Designing an antibody Fv against a plasmid stabilization system protein

The target was a plasmid stabilization system protein from Hyphomicrobiales: MIRFTPEAATELEDVLRYLAAHSPEGARNVGARIRQVLSNLSEYPLTGMRTSLEPMRRVAVTPYPYLIFYLPGDDEIIVVGIRHAARDPSSMPDQL

The starting antibody was: VH: QVQLVQSGAEVKKPGASVKVSCKASGYTFTSSYIHWVRQAPGQGLEWMGRINARNGVTKYAPRLQDRVTMTRDTSTSTVYMELSSLRSEDTAVYYCARSEIGVSLTIDYWGQGTTVTVSS VL: DVVMTQSPLSLPVTLGQPASISCKSSQSLSFPGLYDDLNWFQQRPGQSPRRLIYEASNRSSGVPDRFSGSGSGTDFTLKISRVEAEDVGVYYCMQLLHSPGTFGQGTRLEIK

Here is the predicted structure of the unmutated complex.
Amino acid sequence: MIRFTPEAATELEDVLRYLAAHSPEGARNVGARIRQVLSNLSEYPLTGMRTSLEPMRRVAVTPYPYLIFYLPGDDEIIVVGIRHAARDPSSMPDQL
Amino acid sequence: QVQLVQSGAEVKKPGASVKVSCKASGYTFTSSYIHWVRQAPGQGLEWMGRINARNGVTKYAPRLQDRVTMTRDTSTSTVYMELSSLRSEDTAVYYCARSEIGVSLTIDYWGQGTTVTVSS
Amino acid sequence: DVVMTQSPLSLPVTLGQPASISCKSSQSLSFPGLYDDLNWFQQRPGQSPRRLIYEASNRSSGVPDRFSGSGSGTDFTLKISRVEAEDVGVYYCMQLLHSPGTFGQGTRLEIK
Repeated sequence: MIRFTPEAATELEDVLRYLAAHSPEGARNVGARIRQVLSNLSEYPLTGMRTSLEPMRRVAVTPYPYLIFYLPGDDEIIVVGIRHAARDPSSMPDQL
Repeated sequence: QVQLVQSGAEVKKPGASVKVSCKASGYTFTSSYIHWVRQAPGQGLEWMGRINARNGVTKYAPRLQDRVTMTRDTSTSTVYMELSSLRSEDTAVYYCARSEIGVSLTIDYWGQGTTVTVSS
Repeated sequence: DVVMTQSPLSLPVTLGQPASISCKSSQSLSFPGLYDDLNWFQQRPGQSPRRLIYEASNRSSGVPDRFSGSGSGTDFTLKISRVEAEDVGVYYCMQLLHSPGTFGQGTRLEIK
């Protein structure tokens, strides 16, 4: 089961809205890929890379330049952030 | 063909416990949740909880969490629901139902139901 | 708990006519930017429930195309374009996005 924090939900909506304004097909493709990545995490929650803030992990939305930050769990995965991979590293959820 | 087969009808007295079984077939048991839903006579549906068939982790409806226990046996592809301290208002048809593990949870297949009658 | 409110609760329909059932949730059922977690079930007299619609608008395999679902956020609708005798039963909306899972009260569809 996948859940989003309010902040991560807003970030996902902003990403998809931005993409749709420039390329509706691009927004659909990125959305479909995000859903696929989240589906894999719901089955294999520990496949993401560890971050400096345990137990937080991150996963790439390959081939698109997005990262999903999440907390793994036995029953639920909690998505805590969605970031463009080219953003300043100091702004990522795993920073102070 | 996905199939969920439940144990037979039960008659119980107040204060007793009941344990209903649900045997799954026709799919990979460990890639699913099994939900329990009950329906009192002439009433709607009430979600009781779910169990992850792979790892046994449960989530219960808060109203029932003190009285319900769900377990599974992966070797027999069977889930059990036990409801303790039975009351007359627990008289209902009890359904097991499947959802696949994934992004969204949706119940796609239902068992035939098990009638549990609680009477003094 | 998310409250799921159906209307009408009783729906007498003439054979061959359309039917429409509303379901409103007390909280948004949107999975952020991807889909709405709203399911529709049919329970025929004396039978287990059967899934008709998932993710607000996707028909389950084997469900006739006269059934359609629509809506988003908190407002959802099930439509039957032409009611047939086999459509008699109780229809429930359901959500599993928020814990605990919750159902609407049910809408009893009858042929008048």

Numbering is sequential along each chain. Antibody residues are marked VH or VL, and unmarked residues belong to the target. All structures and binding outcomes here were predicted by modeling, not measured.

The site had a largely hydrophobic center and charged edges. VL Phe31, Pro32 and Leu34, in CDR-L1, covered target Ile2, Phe4, Ala9, Leu12, Gly31 and Arg35, while CDR-H3 lay against Met1 and the helix from Arg35 to Ser42. CDR-H2 faced the acidic stretch Asp74, Asp75 and Glu76, and VL Glu55 paired with Arg35.

The first candidate, VH Y33R, replaced a tyrosine that hydrogen-bonded to the backbone of Met1. It scored far below the starting design. No reliable pose emerged, but arginine may have been too flexible to stand in for a hydroxyl held on a rigid ring.

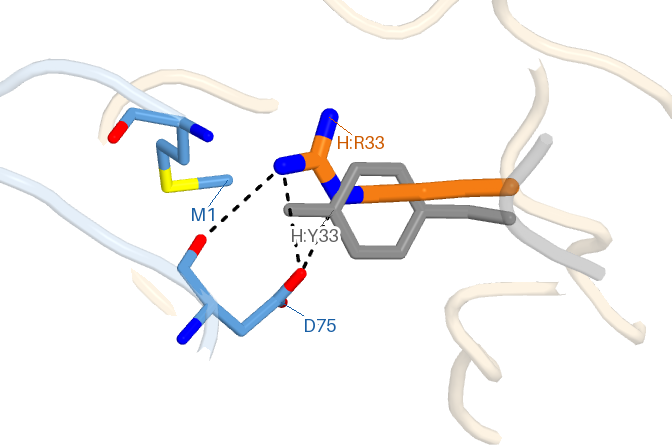
VH Y33R is shown near Met1 and Asp75, with the old side chain gray, the new one orange and target residues blue. Here and below, any dashes link polar atoms that lie close in one sampled model; the text counts only contacts that most of the models share.

VH N55S and VL E55Q came together. The asparagine had hydrogen-bonded to the Asp74 backbone, and the glutamate had formed a salt bridge with Arg35. Computed binding went down sharply, leaving the pose uncertain. Serine's shorter reach, glutamine's lack of charge, or both could have been responsible.

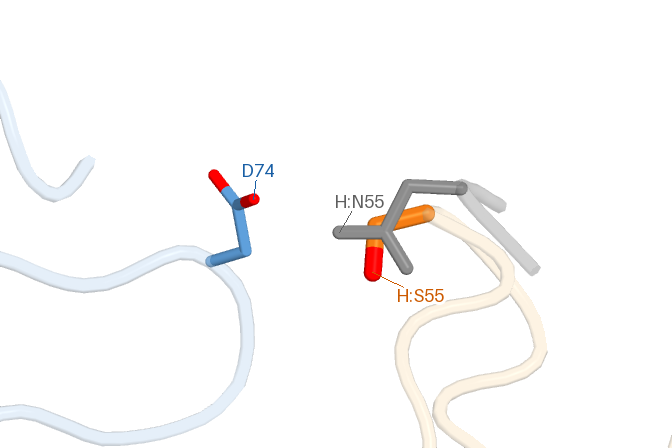
VH N55S is shown beside Asp74.

Next, VH N52Y changed a residue that grazed Asp74, and VL P32F changed one resting on Phe4, Ala9 and Leu12. This candidate ranked far worse than the start. It could not be placed confidently, perhaps because one or both aromatic rings crowded the interface.

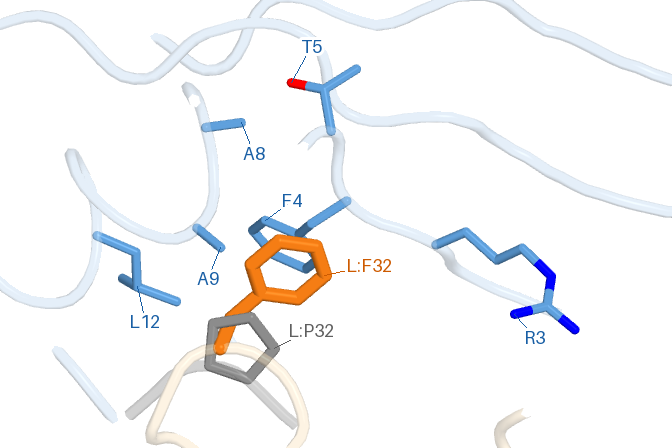
VL P32F is overlaid on the earlier pose near Phe4, Ala9 and Leu12.

VH K59A removed the lysine paired with Glu76, while VL Y35F took the hydroxyl from a tyrosine at the fringe of Arg35. The result was a far poorer predicted binder, with no dependable pose. Loss of the salt bridge was a plausible cause, though neither mutation was tested alone.

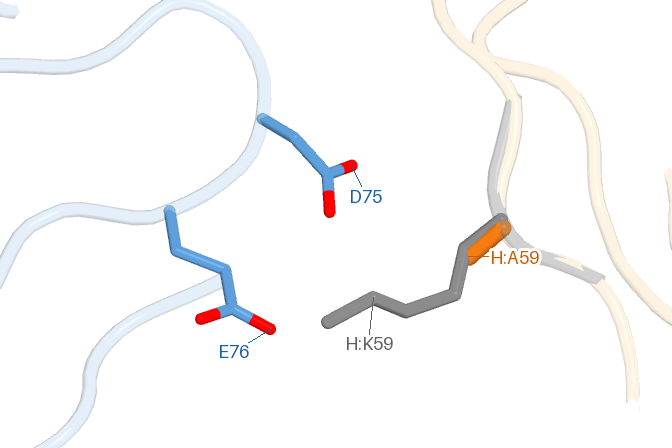
VH K59A is overlaid on the earlier pose beside Asp75 and Glu76.

VL P32A put alanine in place of the proline against Phe4, Ala9 and Leu12. It scored far above the start and became the current lead. Alanine kept those partners, while VL Leu34 gained Leu16 and Ile34, and VL Tyr35 settled against Arg35. VH Val103 lost touch with Ser39. Removing the proline ring probably let CDR-L1 fit the helices more closely.

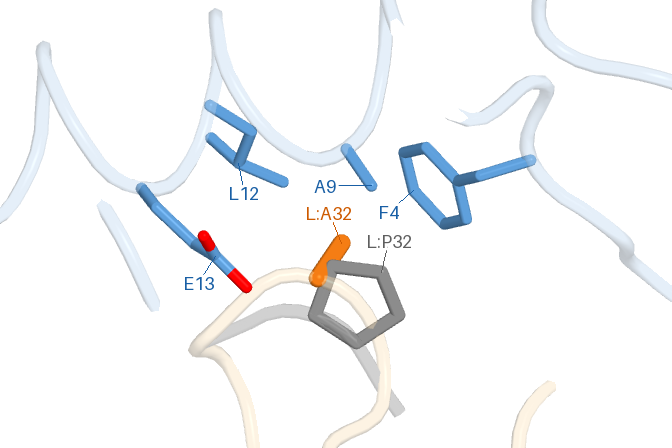
VL P32A is shown with Phe4, Ala9, Leu12 and Glu13.

On that background, VH V103L altered a contact with Leu38, and VL L34D replaced the leucine among Leu12, Leu16, Gly31, Ile34 and Arg35. Computed binding fell steeply, and no trustworthy pose was found. Burying a carboxylate in a mostly nonpolar patch was likely costly, although the VH change may have contributed.

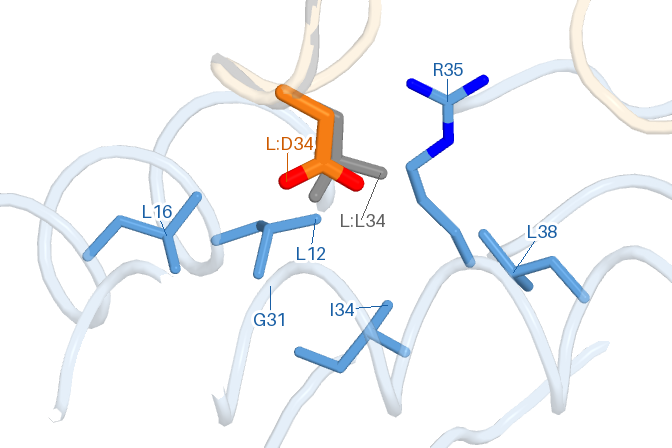
VL L34D is overlaid on the earlier pose among Leu12, Leu16, Ile34 and Arg35.

VH S31R changed a serine with no steady target contact, and VH V103I enlarged the valine on Leu38. The pair ranked better, and both entered the current lead. The arginine formed a salt bridge with Glu43, and the isoleucine lay against Arg35, Leu38 and Ser39. Either the charge pairing or the fuller packing could have supplied the gain.

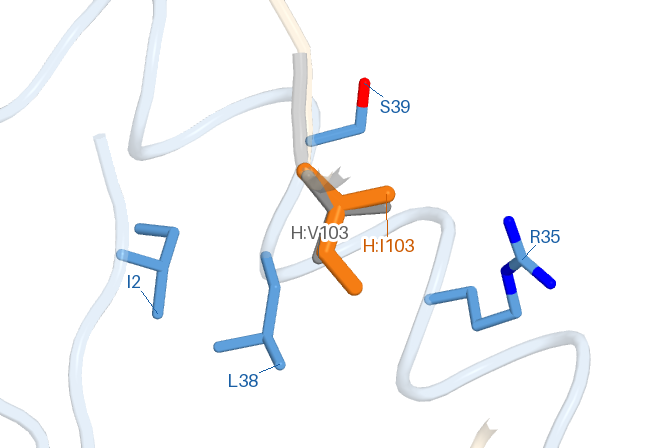
VH V103I is shown with Ile2, Arg35, Leu38 and Ser39.

VH I103V shortened that isoleucine again, alongside VL L97W at a residue whose backbone hydrogen-bonded to Arg3. This candidate scored far below the current lead. Valine still touched Arg35, Leu38 and Ser39, and tryptophan kept the bond and leaned on Arg3, but VL Leu34 lost Ile34 and Arg35. The bulky ring may have shifted VL, though its effect could not be separated from the valine's.

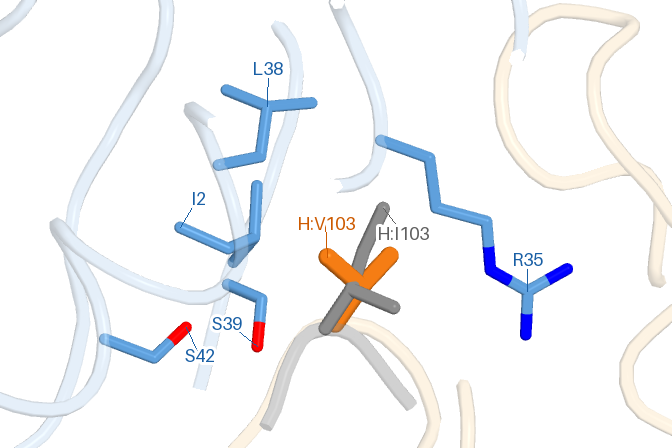
VH I103V is shown near Arg35, Leu38, Ser39 and Ser42.

VH R54K exchanged an arginine that hydrogen-bonded to the Glu43 backbone. Computed binding was essentially unchanged, and the arginine stayed. Lysine only brushed Glu43, suggesting that the hydrogen bond added little.

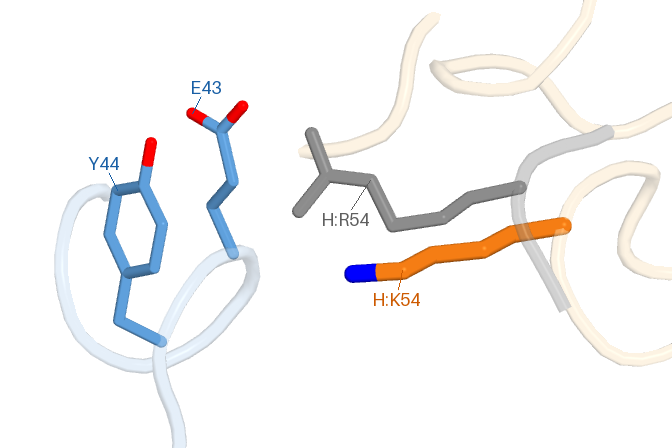
VH R54K is shown beside Glu43 and Tyr44.

VL A32W enlarged the alanine facing Phe4, Ala9 and Leu12, while VL E55T removed the acidic partner of Arg35. The candidate ranked far worse and had no clear pose. It echoed the earlier results at both positions, so crowding and lost charge pairing were each plausible.

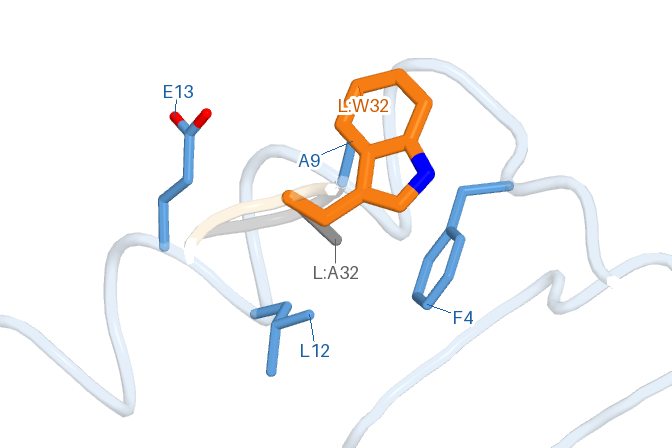
VL A32W is shown with Phe4, Ala9, Leu12 and Glu13.

VL A32P, made alone, returned proline to that same patch. Computed binding dropped far below that of the current lead. Proline touched the same residues as alanine, but VL Leu34 lost Ile34, supporting the idea that this position acted through the fit of its loop.

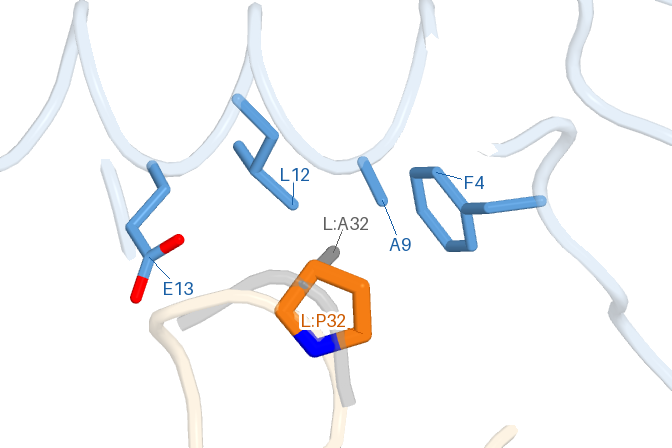
VL A32P is shown against Phe4, Ala9, Leu12 and Glu13.

VL A32P was then combined with VH R31S, which removed the arginine paired with Glu43. This was a far poorer predicted binder than the current lead. Serine scarcely reached Glu43, and proline met Phe4, Ala9 and Glu13 but no longer Leu12. Since proline alone had been so costly, the salt bridge's value remained unclear.

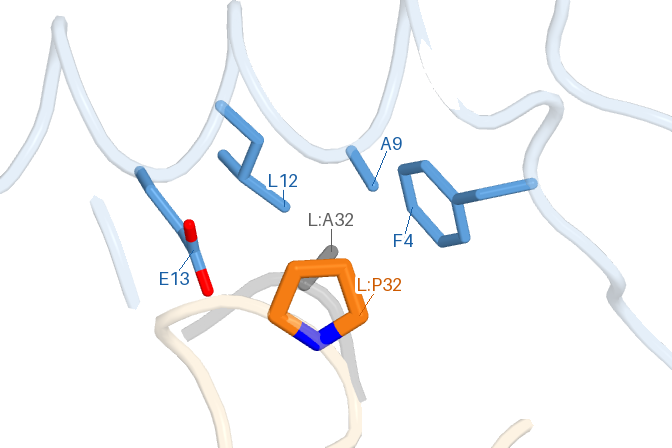
VL A32P is shown near Phe4, Ala9, Leu12 and Glu13.

VH R54I replaced the arginine bonded to the Glu43 backbone, and VL L34Q replaced the leucine on Leu12, Gly31, Ile34 and Arg35. The pair scored far lower, without a convincing pose. As with aspartate, a polar group at VL 34 probably suited the patch poorly, but losing the charge at VH 54 might also have mattered.

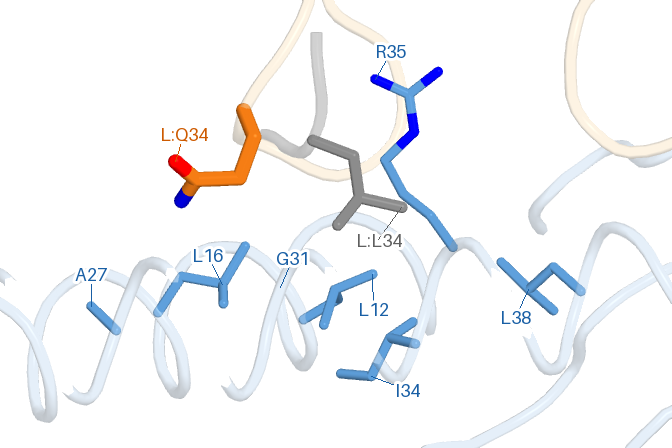
VL L34Q is overlaid on the earlier pose among Leu12, Gly31, Ile34 and Arg35.

VL G33I added a side chain where glycine skimmed Glu13 and Leu16, and VL L97D changed the residue whose backbone bonded to Arg3. The candidate ranked worse. Isoleucine packed against Glu13 and Leu16, while aspartate kept the bond and touched Met1. VH Arg31 gained packing with Glu43, and backbone hydrogen bonds appeared from VH Ile103 to Ile2 and from VL Leu34 to Arg35. However, VL Leu34 lost Gly31 and Ile34, which may have outweighed the additions.

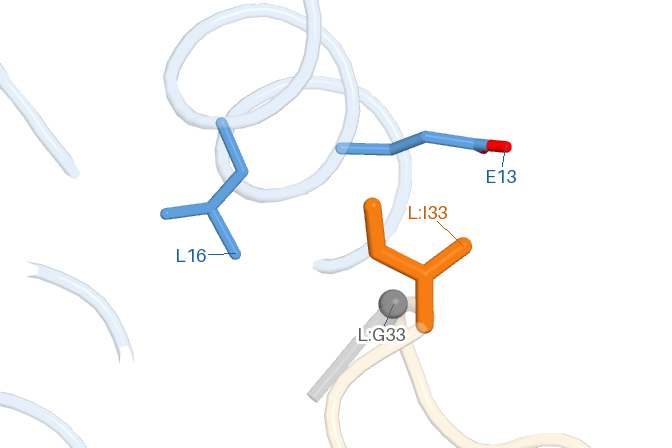
VL G33I is shown beside Glu13 and Leu16.

VL F31Y added a hydroxyl to the ring lying on Ile2 and Phe4, and VL S99L changed a residue in marginal contact with Arg3. Computed binding went up, and both were kept. Tyrosine stayed on Phe4 and hydrogen-bonded to the Ile2 backbone, while leucine still hardly met Arg3. The VH Ile103 backbone gained a bond to Ser39, though VL Ala32 lost Leu12 and VL Leu34 lost Gly31. The tyrosine's new bond was a likely contributor, but it was not tested separately.

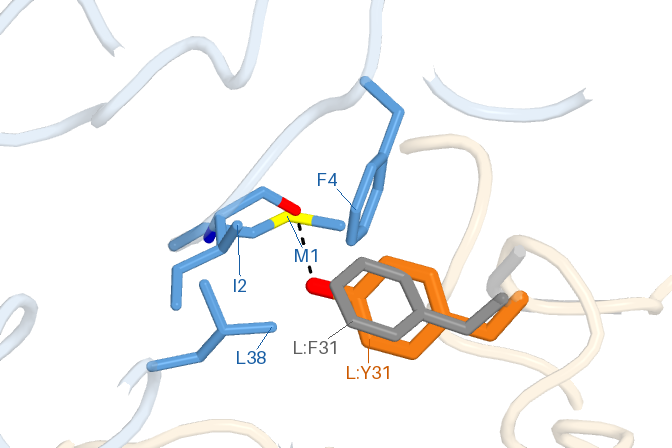
VL F31Y is shown with Met1, Ile2, Phe4 and Leu38.

The best design overall carried VH S31R and V103I with VL F31Y, P32A and S99L. It ranked far better than the start and had a confidently modeled interface: VH: QVQLVQSGAEVKKPGASVKVSCKASGYTFTRSYIHWVRQAPGQGLEWMGRINARNGVTKYAPRLQDRVTMTRDTSTSTVYMELSSLRSEDTAVYYCARSEIGISLTIDYWGQGTTVTVSS VL: DVVMTQSPLSLPVTLGQPASISCKSSQSLSYAGLYDDLNWFQQRPGQSPRRLIYEASNRSSGVPDRFSGSGSGTDFTLKISRVEAEDVGVYYCMQLLHLPGTFGQGTRLEIK

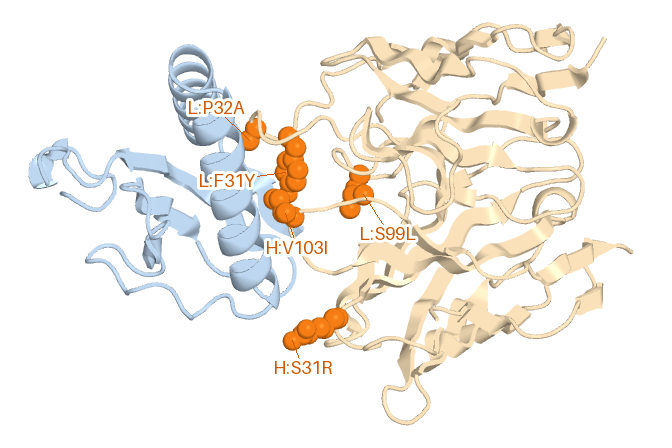
The final complex is shown with the target pale blue, the binder pale orange and the mutated side chains as orange spheres.

Against this target, the predictions favored a closely fitted CDR-L1. The clearest evidence was for a small alanine at VL 32, facing Phe4 and Ala9. Paired mutations pointed less firmly to tyrosine at VL 31 for Ile2 and Phe4, leucine at VL 34 for Leu12 and Arg35, and isoleucine at VH 103 against Leu38.

Around that center, the favored design kept hydrogen bonds from VH Tyr33 and VH Asn55 to the target backbone, and matched charges: VH Arg31 with Glu43, VL Glu55 with Arg35, and VH Lys59 with Asp75, in place of its original partner Glu76. The predictions disfavored proline at VL 32 and arginine at VH 33. They also disfavored candidates with an aromatic ring at VL 32, a polar residue at VL 34, or no charge at VL 55 or VH 59, although each of those changes came with a second mutation.